# Mutating an antibody Fv against a Burkholderiales response regulator

The target was a response regulator from Burkholderiales, a member of the protein family used in bacterial two-component signalling. The Fv was modelled against a site made mostly of loops, with an acidic cluster, a tyrosine-bearing loop and a charged helix face.

Target sequence: MRILYVEDNAELRETIGMLLEGDDREVTSCATAEEALALDGPQPFDIVVTDVSLPGMSGTDLCRRLLQTDRQRWVVLCSGYQFGHGLDTLGPNVRALLKPFELEDLETLMESIRNALRGPRTA

Starting Fv: VH: EVQLVQSGAEVKKPGSSVKVSCKASGGSFSDSVISWVRQAPGQGLEWMGVILVKDDLFNYAQKFQGRVTITADESTSTAYMELSSLRSEDTAVYYCARGFLGLIRGGVGLYWGQGTLVTVSS VL: NFMLTQPHSVSESPGKTVTISCTRSSGSSIGKYVQWYQQRPGSAPTTVIYDVNKRPSGVPDRFSGSIDSSSNSASLTISGLKTEDEADYYCQSASVSSSDVVFGGGTKLTVL

In silico complex, binder last:
């Protein structure tokens, strides 16, 4: 899976970027939603993981822009905020990762998305 | 010009609830980050929580979790803070503060309301 | 969470320069997102510095902010001190991970 990770804090971008890496997960990181759109345009990523609080365009605005071209895009919103509405008002494949989160929550979410994209791993 | 006008002072009994309003003018209300801060007599500033109006995103200070509800009504450009199960120690001036999404990072706001005195007494 | 420690009071003469410190307790660094608020007696707070060193429109350039990473602290500096600067000053920061907001205890500035 090709993952785009959007986070303006350099320390978090490096740390969480490393946690997103895996055997079948390749991570590209960037600092802004505008940069993310430029990176995604030529070949869309399988998953876009973005912080909500970004300089300029917010992570929720980035999510809307990506879904304008394909409503089936997988977007994970990393948020220190609770959602008053359900995430399904944004799109069917939008998920939240509420801060602070544990590594288990991240891995469970990534495996769920992998299964949706590639099919379940046979027992 | 950005302005925040809060509702008037209230006197409440212990165990009741209060709902303070904060009407915003100027700029796009949808892009607002509205924070609520209180100040007990002779004390410092205490953060209660925040709402990002556009996407209805919120966060509450742990101390107030379960007692506070922060909401916004875009049709009236008004934010609200409701505090339930009031106690005498909730006597304070309650402030709203307004920032804008993407402009201020981790702050309470650039613009402040005038404050609303809530007195809780038996 | 963390605490922000400010001196309880500072005083200085008109025309001089005063610096108010804001030190983050143990844990993470104080970071880059520090705000300062001024509150005159009987009035609502106003924002004088945001994002470490930026001034809102209408705030005089004699107000400035800085970070000292070695002491894990932020500072508000007021030069050319005026009697109208007599107020309480609060620093504020937020947790990067949880977005929780923390205020310092406040500093009473007296202009003698």

Structures and outcomes alike were computed, and nothing was measured experimentally. HC and LC mark the binder's heavy and light chains, each numbered sequentially. Every mutant was compared with the parent sequence, meaning the best design up to that point.

## LC Ser97Thr and LC Ser98Thr

Both CDR-L3 serines grazed target Gly80 and Pro100, and LC Ser97 also reached target Lys99. The mutant's predicted affinity rose above that of the parent sequence, and both threonines were carried forward.

Contacts remained light: LC Thr97 traded target Pro100 for Leu12, and LC Thr98 added target Lys99. The extra methyl groups may have filled a little space, though neither mutation could be credited alone.

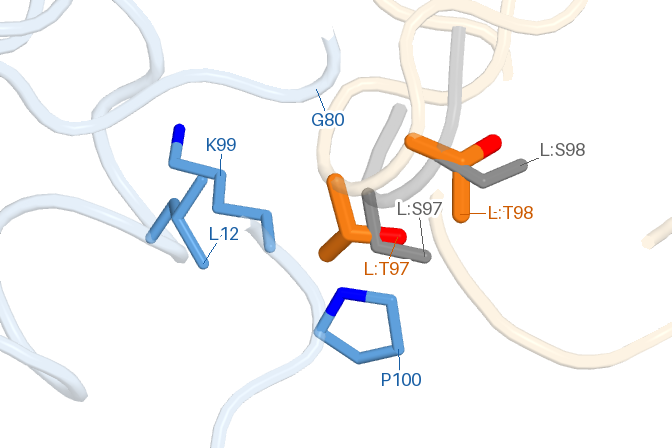
LC Ser97Thr and Ser98Thr beside target Leu12, Gly80, Lys99 and Pro100, with old side chains gray, new ones orange and target residues blue. Dashes in these pictures mark polar contacts in a single prediction; the text follows the consensus of the predictions, so the two can differ.

## HC Asp31Asn and HC Ile104Gly

Neither HC Asp31 in CDR-H1 nor HC Ile104 in CDR-H3 had a consistent partner on the target. Relative to the parent sequence, these mutations made the Fv a much poorer predicted binder. It could not be placed reliably, and the contacts offered no explanation.

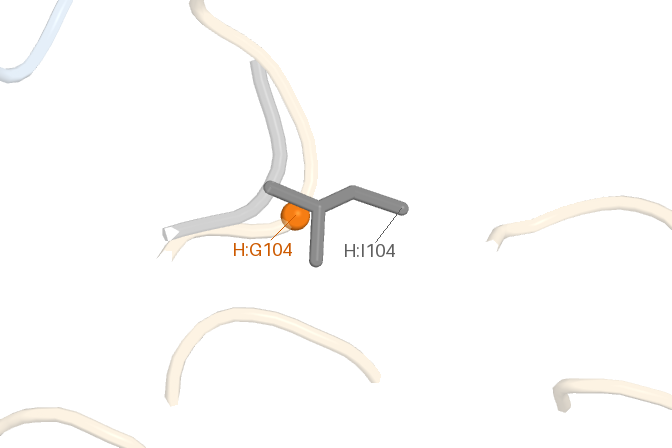
HC Ile104Gly, with the mutant superimposed on the parent's pose.

## HC Phe58Leu and LC Tyr33Ser

HC Phe58 in CDR-H2 lay against target Gln82 and Gly84 and shared a main-chain hydrogen bond with Gln82. LC Tyr33 in CDR-L1 hydrogen-bonded to target Asp8. My read of the prediction was a large loss in affinity.

No dependable pose emerged. Leucine offers less flat surface than phenylalanine, and serine was probably too short to put its hydroxyl where tyrosine's had been.

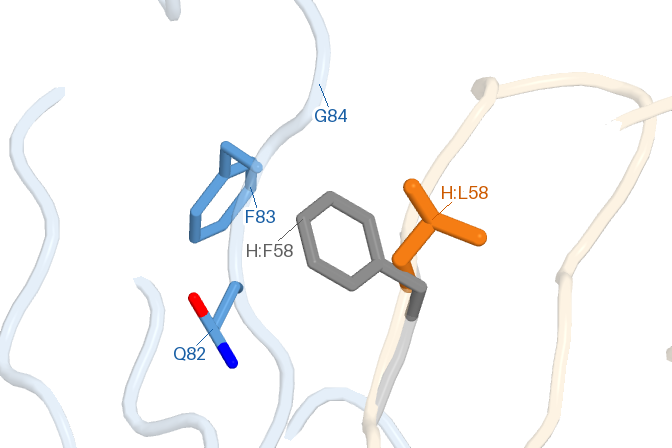
HC Phe58Leu overlaid on the parent's pose, near target Gln82, Phe83 and Gly84.

## HC Phe58Leu and HC Val108Asp

Here replacement of the ring covering target Gln82 and Gly84 came with a change at HC Val108, a CDR-H3 residue without lasting target contact. Against the parent sequence, the mutant lost on computed affinity.

HC Leu58 kept the main-chain hydrogen bond but not the packing. In CDR-H3, HC Leu101 came away from target Ser58, and HC Arg105 lost its salt bridge to target Asp8. The new carboxylate may have disturbed that loop, so either mutation could have contributed.

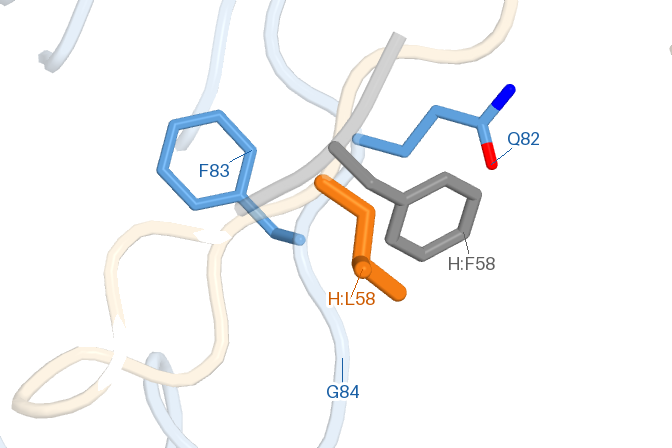
HC Phe58Leu beside target Gln82, Phe83 and Gly84.

## HC Asp55His and LC Ser29His

HC Asp55 in CDR-H2 sat against target Thr60, hydrogen-bonded to it and formed a salt bridge with target Arg64. LC Ser29 in CDR-L1 only brushed target Glu11. Built from the parent sequence, this mutant was predicted to be by far the weaker binder.

Its placement was uncertain. Histidine is bulkier and lacks the negative charge, so it probably could not replace aspartate opposite the arginine.

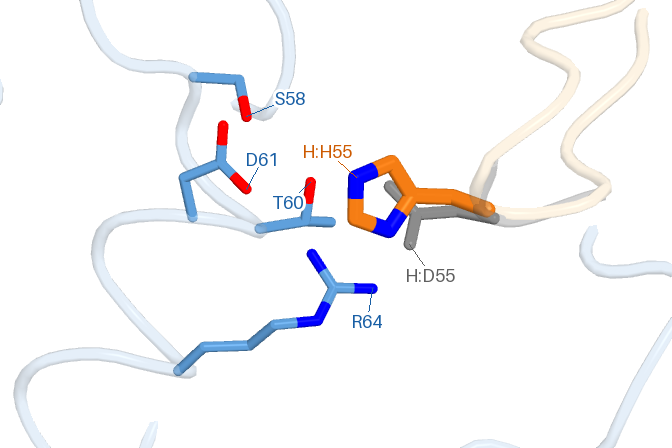
HC Asp55His superimposed on the parent's pose, with target Ser58, Thr60, Asp61 and Arg64.

## HC Leu57Ile and LC Ser29Gly

HC Leu57 in CDR-H2 nestled among target Val52, Tyr81 and Phe83, whereas LC Ser29 just reached target Glu11. With these mutations, the Fv was predicted to bind much less tightly.

The modelled complex was too uncertain to read. Isoleucine branches closer to the backbone and may have fitted this hydrophobic patch poorly, although glycine could also have loosened CDR-L1.

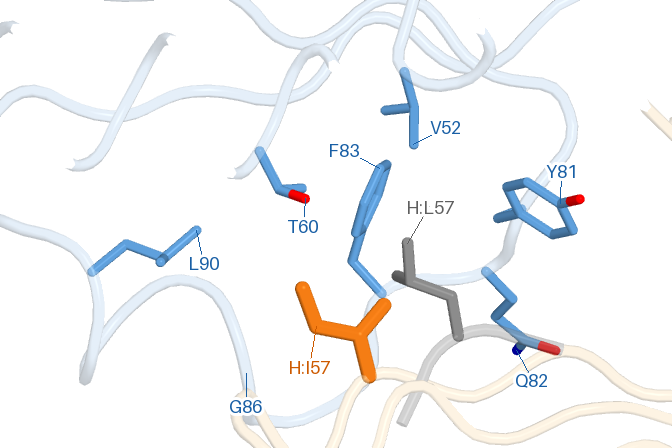
HC Leu57Ile among target residues including Val52, Tyr81 and Phe83.

## HC Lys54Arg and HC Phe58Ile

HC Lys54 in CDR-H2 paired with target Asp61, close to the like charge of target Arg64, while HC Phe58 rested on target Gln82 and Gly84. Predicted affinity sank far below that of the parent sequence.

There was no trustworthy pose. Losing the ring's packing was a plausible cause, but a larger cation beside target Arg64 might also have mattered.

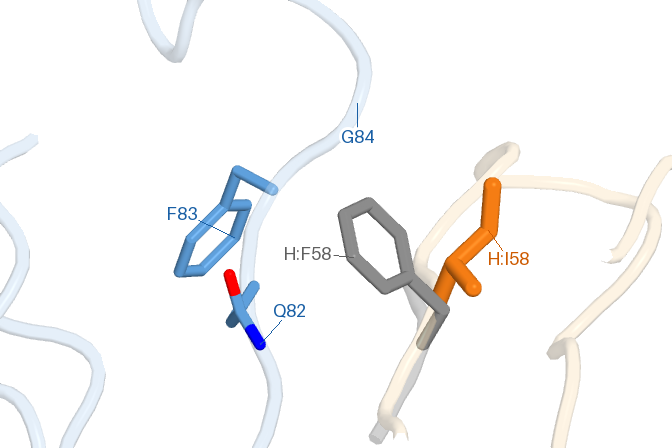
HC Phe58Ile laid over the parent's pose, near target Gln82, Phe83 and Gly84.

## LC Lys32Gly and LC Thr97Ser

LC Lys32 in CDR-L1 had no persistent target contact, and LC Thr97 skimmed target Leu12, Gly80 and Lys99. The mutations left the Fv a roughly equivalent binder in the computation, and the parent sequence was retained.

The restored LC Ser97 still grazed target Gly80 and Lys99 but no longer reached Leu12. Unless the two changes offset each other, neither the lysine nor that methyl group seemed to contribute much.

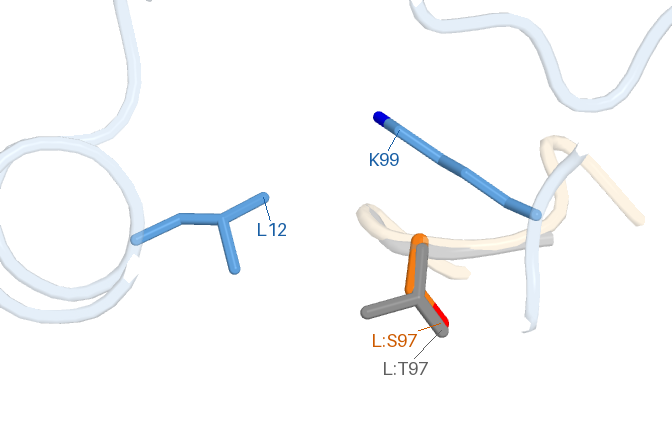
LC Thr97Ser beside target Leu12 and Lys99.

## LC Val96Pro and LC Thr97Ser

LC Val96 in CDR-L3 leaned on target Leu12, and its backbone hydrogen-bonded to target Lys99; LC Thr97 lightly touched both. I read the prediction as a loss in affinity.

The binding mode was unresolved. Since LC Thr97Ser had been tolerated in the previous mutant, proline was the likelier cause, perhaps because its ring constrained a backbone that itself met the target.

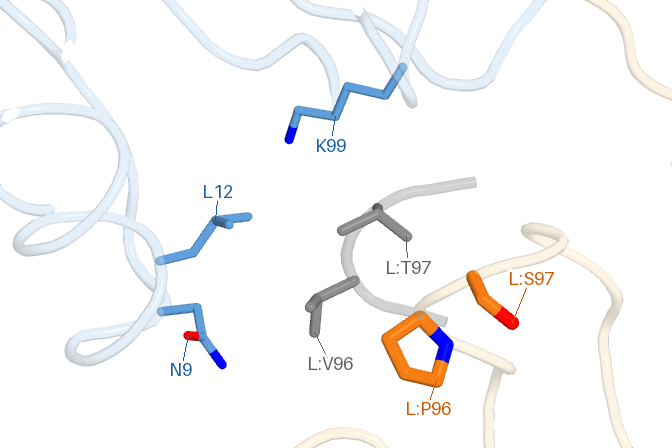
LC Val96Pro and Thr97Ser overlaid on the parent's pose, with target Asn9, Leu12 and Lys99.

## HC Asp55Met and HC Leu101Lys

HC Asp55 engaged target Thr60 and Arg64, and HC Leu101 in CDR-H3 lay against target Ser58. On predicted affinity, the mutant lost heavily to the parent sequence.

New contacts could not be assigned with confidence. Methionine cannot form the salt bridge, and lysine put a charge where a nonpolar side chain had packed; either could have been costly.

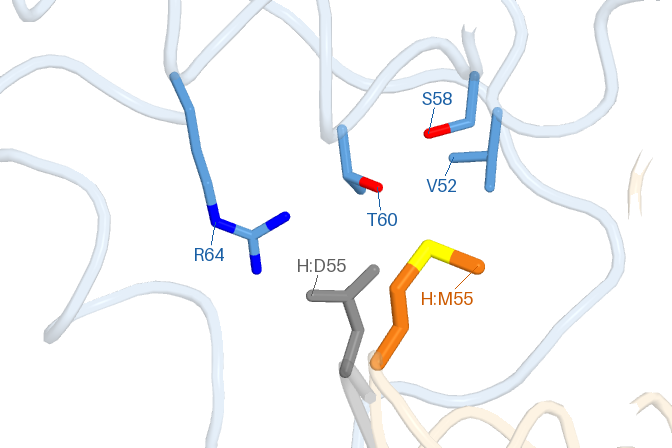
HC Asp55Met near target Val52, Ser58, Thr60 and Arg64.

## HC Asp55Asn and LC Ser99Asp

HC Asp55 supplied the countercharge to target Arg64, while LC Ser99 in CDR-L3 sat against target Tyr81. Compared with the parent sequence, the mutant was the weaker predicted binder.

The model did not settle on a pose. Asparagine keeps aspartate's shape and can hydrogen-bond, which might explain a milder loss than with histidine or methionine, though the accompanying mutations differed. A carboxylate against the target's tyrosine ring may also have been unfavorable.

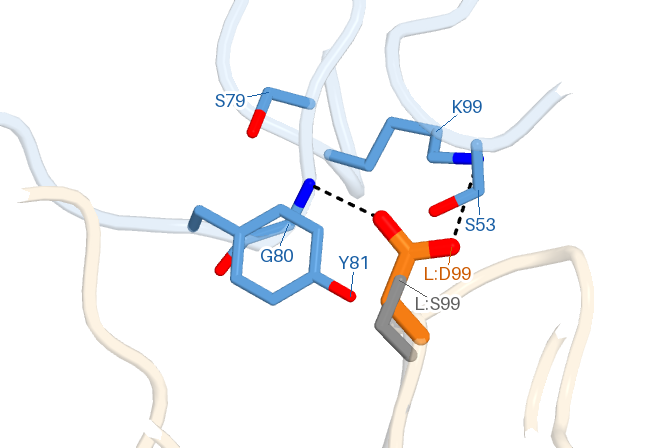
LC Ser99Asp near target Ser53, Ser79, Gly80, Tyr81 and Lys99.

## HC Phe58Leu and LC Tyr33Leu

Leucines replaced both the HC ring covering target Gln82 and Gly84 and the LC tyrosine bonded to target Asp8. With this pair, the modelled Fv appeared to bind much less tightly.

Its position was again uncertain. HC Phe58Leu had now fared worse with either LC Tyr33 replacement than with HC Val108Asp, suggesting that the tyrosine made its own contribution.

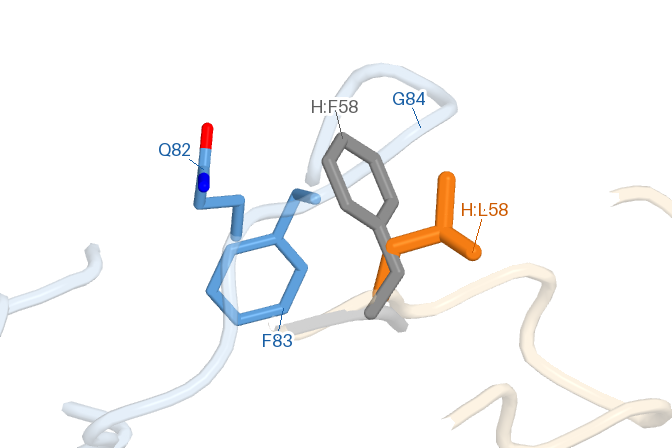
HC Phe58Leu superimposed on the parent's pose, beside target Gln82, Phe83 and Gly84.

## HC Ile104Gly and HC Gly109Ile

Neither of these CDR-H3 residues had made steady contact with the target. The mutant's predicted affinity rose far above that of the parent sequence, and both mutations were carried forward.

HC Gly104 now brushed target Ser53, Leu54 and Pro55, while HC Ile109 found no lasting partner. HC Arg105 gave up a hydrogen bond to the backbone of target Ser53 and came near target Lys99, but formed salt bridges with target Glu7, Asp8 and Asp51. I inferred that the reshaped loop seated the arginine better in the acidic cluster. HC Ile104Gly had also been part of a large predicted loss alongside HC Asp31Asn, so glycine alone could not be credited.

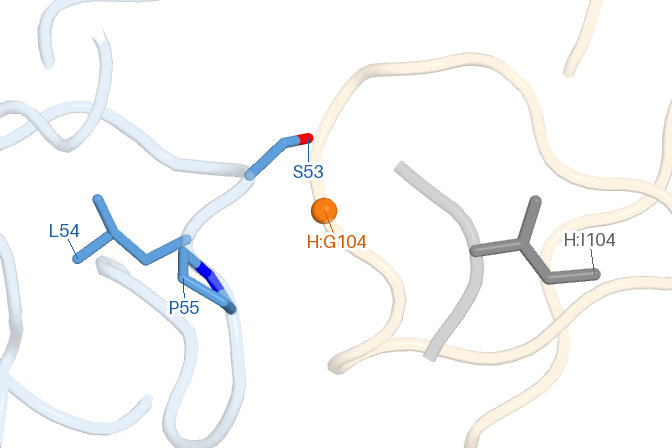
HC Ile104Gly near target Ser53, Leu54 and Pro55, with the previous binder overlaid on the new pose.

## HC Leu52Lys and HC Arg105Tyr

HC Leu52 in CDR-H2 pressed against target Tyr81, and HC Arg105 bridged target Glu7, Asp8 and Asp51. Relative to the parent sequence, the mutations made the Fv a far poorer predicted binder.

HC Lys52 only grazed target Thr60, and HC Leu57 lost its packing with target Val52. HC Tyr105 lay against target Gly80 and Tyr81, with a backbone hydrogen bond to Tyr81 and a hydrogen bond to target Lys99. These contacts apparently could not repay the lost salt bridges and hydrophobic packing.

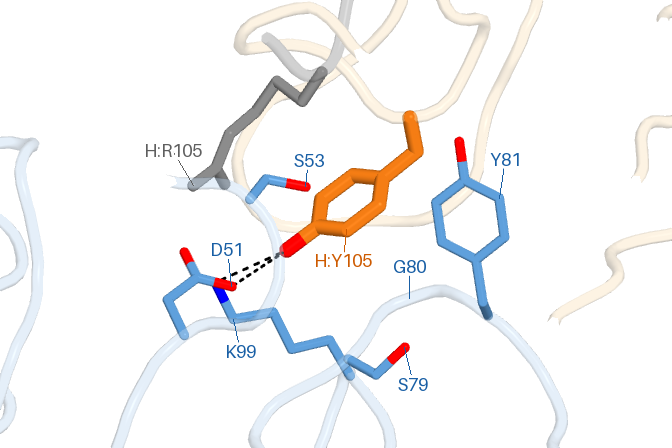
HC Arg105Tyr near target Asp51, Gly80, Tyr81 and Lys99, with the parent laid over the mutant's pose.

## HC Leu52Ile and HC Gly104Leu

HC Leu52 rested on target Tyr81, and HC Gly104 skimmed target Ser53 through Pro55. My read was no real difference in predicted affinity, and neither mutation was kept.

HC Ile52 still met target Tyr81, HC Leu104 packed against target Val52 and Ser53, and HC Asp56 gained a hydrogen bond to target His85. HC Arg105 settled against target Asp8 and Ser53 but lost its bridges to Glu7 and Asp51, along with its proximity to Lys99. Added packing seemed to balance reduced charge pairing.

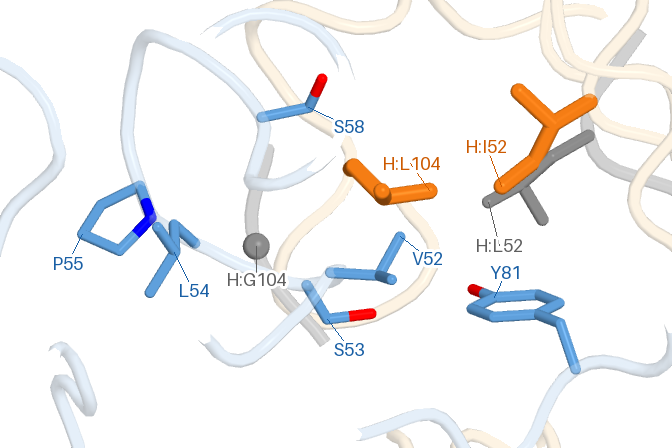
HC Gly104Leu and Leu52Ile with target Val52, Ser53, Leu54, Pro55, Ser58 and Tyr81.

## HC Phe58Arg and LC Thr98Tyr

HC Phe58 covered target Gln82 and Gly84, while LC Thr98 lightly met target Gly80, Lys99 and Pro100. Against the parent sequence, the mutant lost by a wide margin on computed affinity.

No reliable complex resulted. A flexible, charged arginine was probably a poor substitute for the ring, and tyrosine may have crowded CDR-L3.

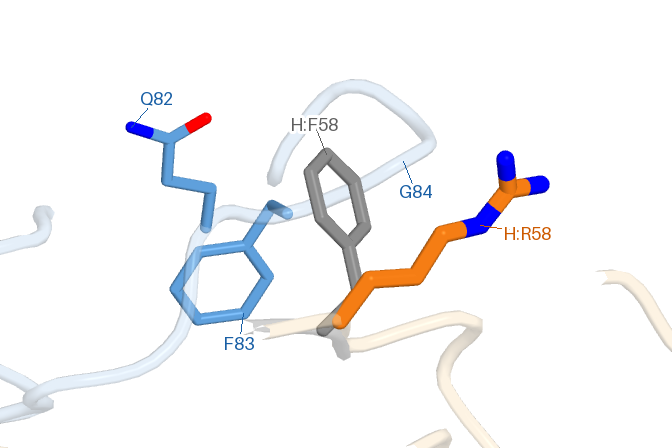
HC Phe58Arg beside target Gln82, Phe83 and Gly84.

## The resulting design and the target's preferences

The best design carried LC Ser97Thr, LC Ser98Thr, HC Ile104Gly and HC Gly109Ile. It had a confidently modelled interface and was predicted to bind far better than the starting Fv.

Final Fv: VH: EVQLVQSGAEVKKPGSSVKVSCKASGGSFSDSVISWVRQAPGQGLEWMGVILVKDDLFNYAQKFQGRVTITADESTSTAYMELSSLRSEDTAVYYCARGFLGLGRGGVILYWGQGTLVTVSS VL: NFMLTQPHSVSESPGKTVTISCTRSSGSSIGKYVQWYQQRPGSAPTTVIYDVNKRPSGVPDRFSGSIDSSSNSASLTISGLKTEDEADYYCQSASVTTSDVVFGGGTKLTVL

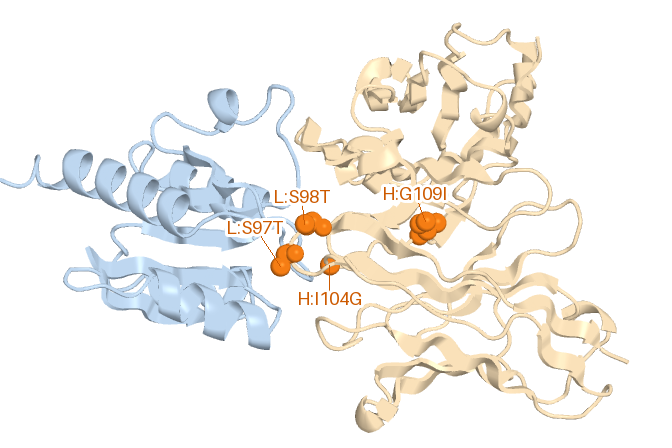
The whole final complex, with the target pale blue, the binder pale orange and side chains that differ from the start as orange spheres.

The predictions favored leaving CDR-H2 intact. Hydrophobic HC Val50, Leu52 and Leu57 gathered around target Tyr81, and aromatic HC Phe58 covered the adjoining loop, to which it and HC Asp56 made main-chain hydrogen bonds. HC Lys54 and Asp55 supplied opposite charges to target Asp61 and Arg64.

In CDR-H3 they favored HC Arg105 facing the acidic cluster, in a loop with HC Ile109 and Gly104, although leucine at HC 104 was tolerated alongside HC Leu52Ile. On the light chain they favored a hydrogen-bonding LC Tyr33, partnered with target Asn9 in the final model, nonpolar LC Val96 against target Leu12, and small hydroxyl-bearing residues at LC 97 to 99.

Because mutations came in pairs, individual blame remained tentative. Even so, the predictions argued against removing the rings at HC 58 and LC 33 or the charges at HC 55 and 105, against isoleucine at HC 57 or proline at LC 96, and against putting charges where neutral side chains already packed against the target.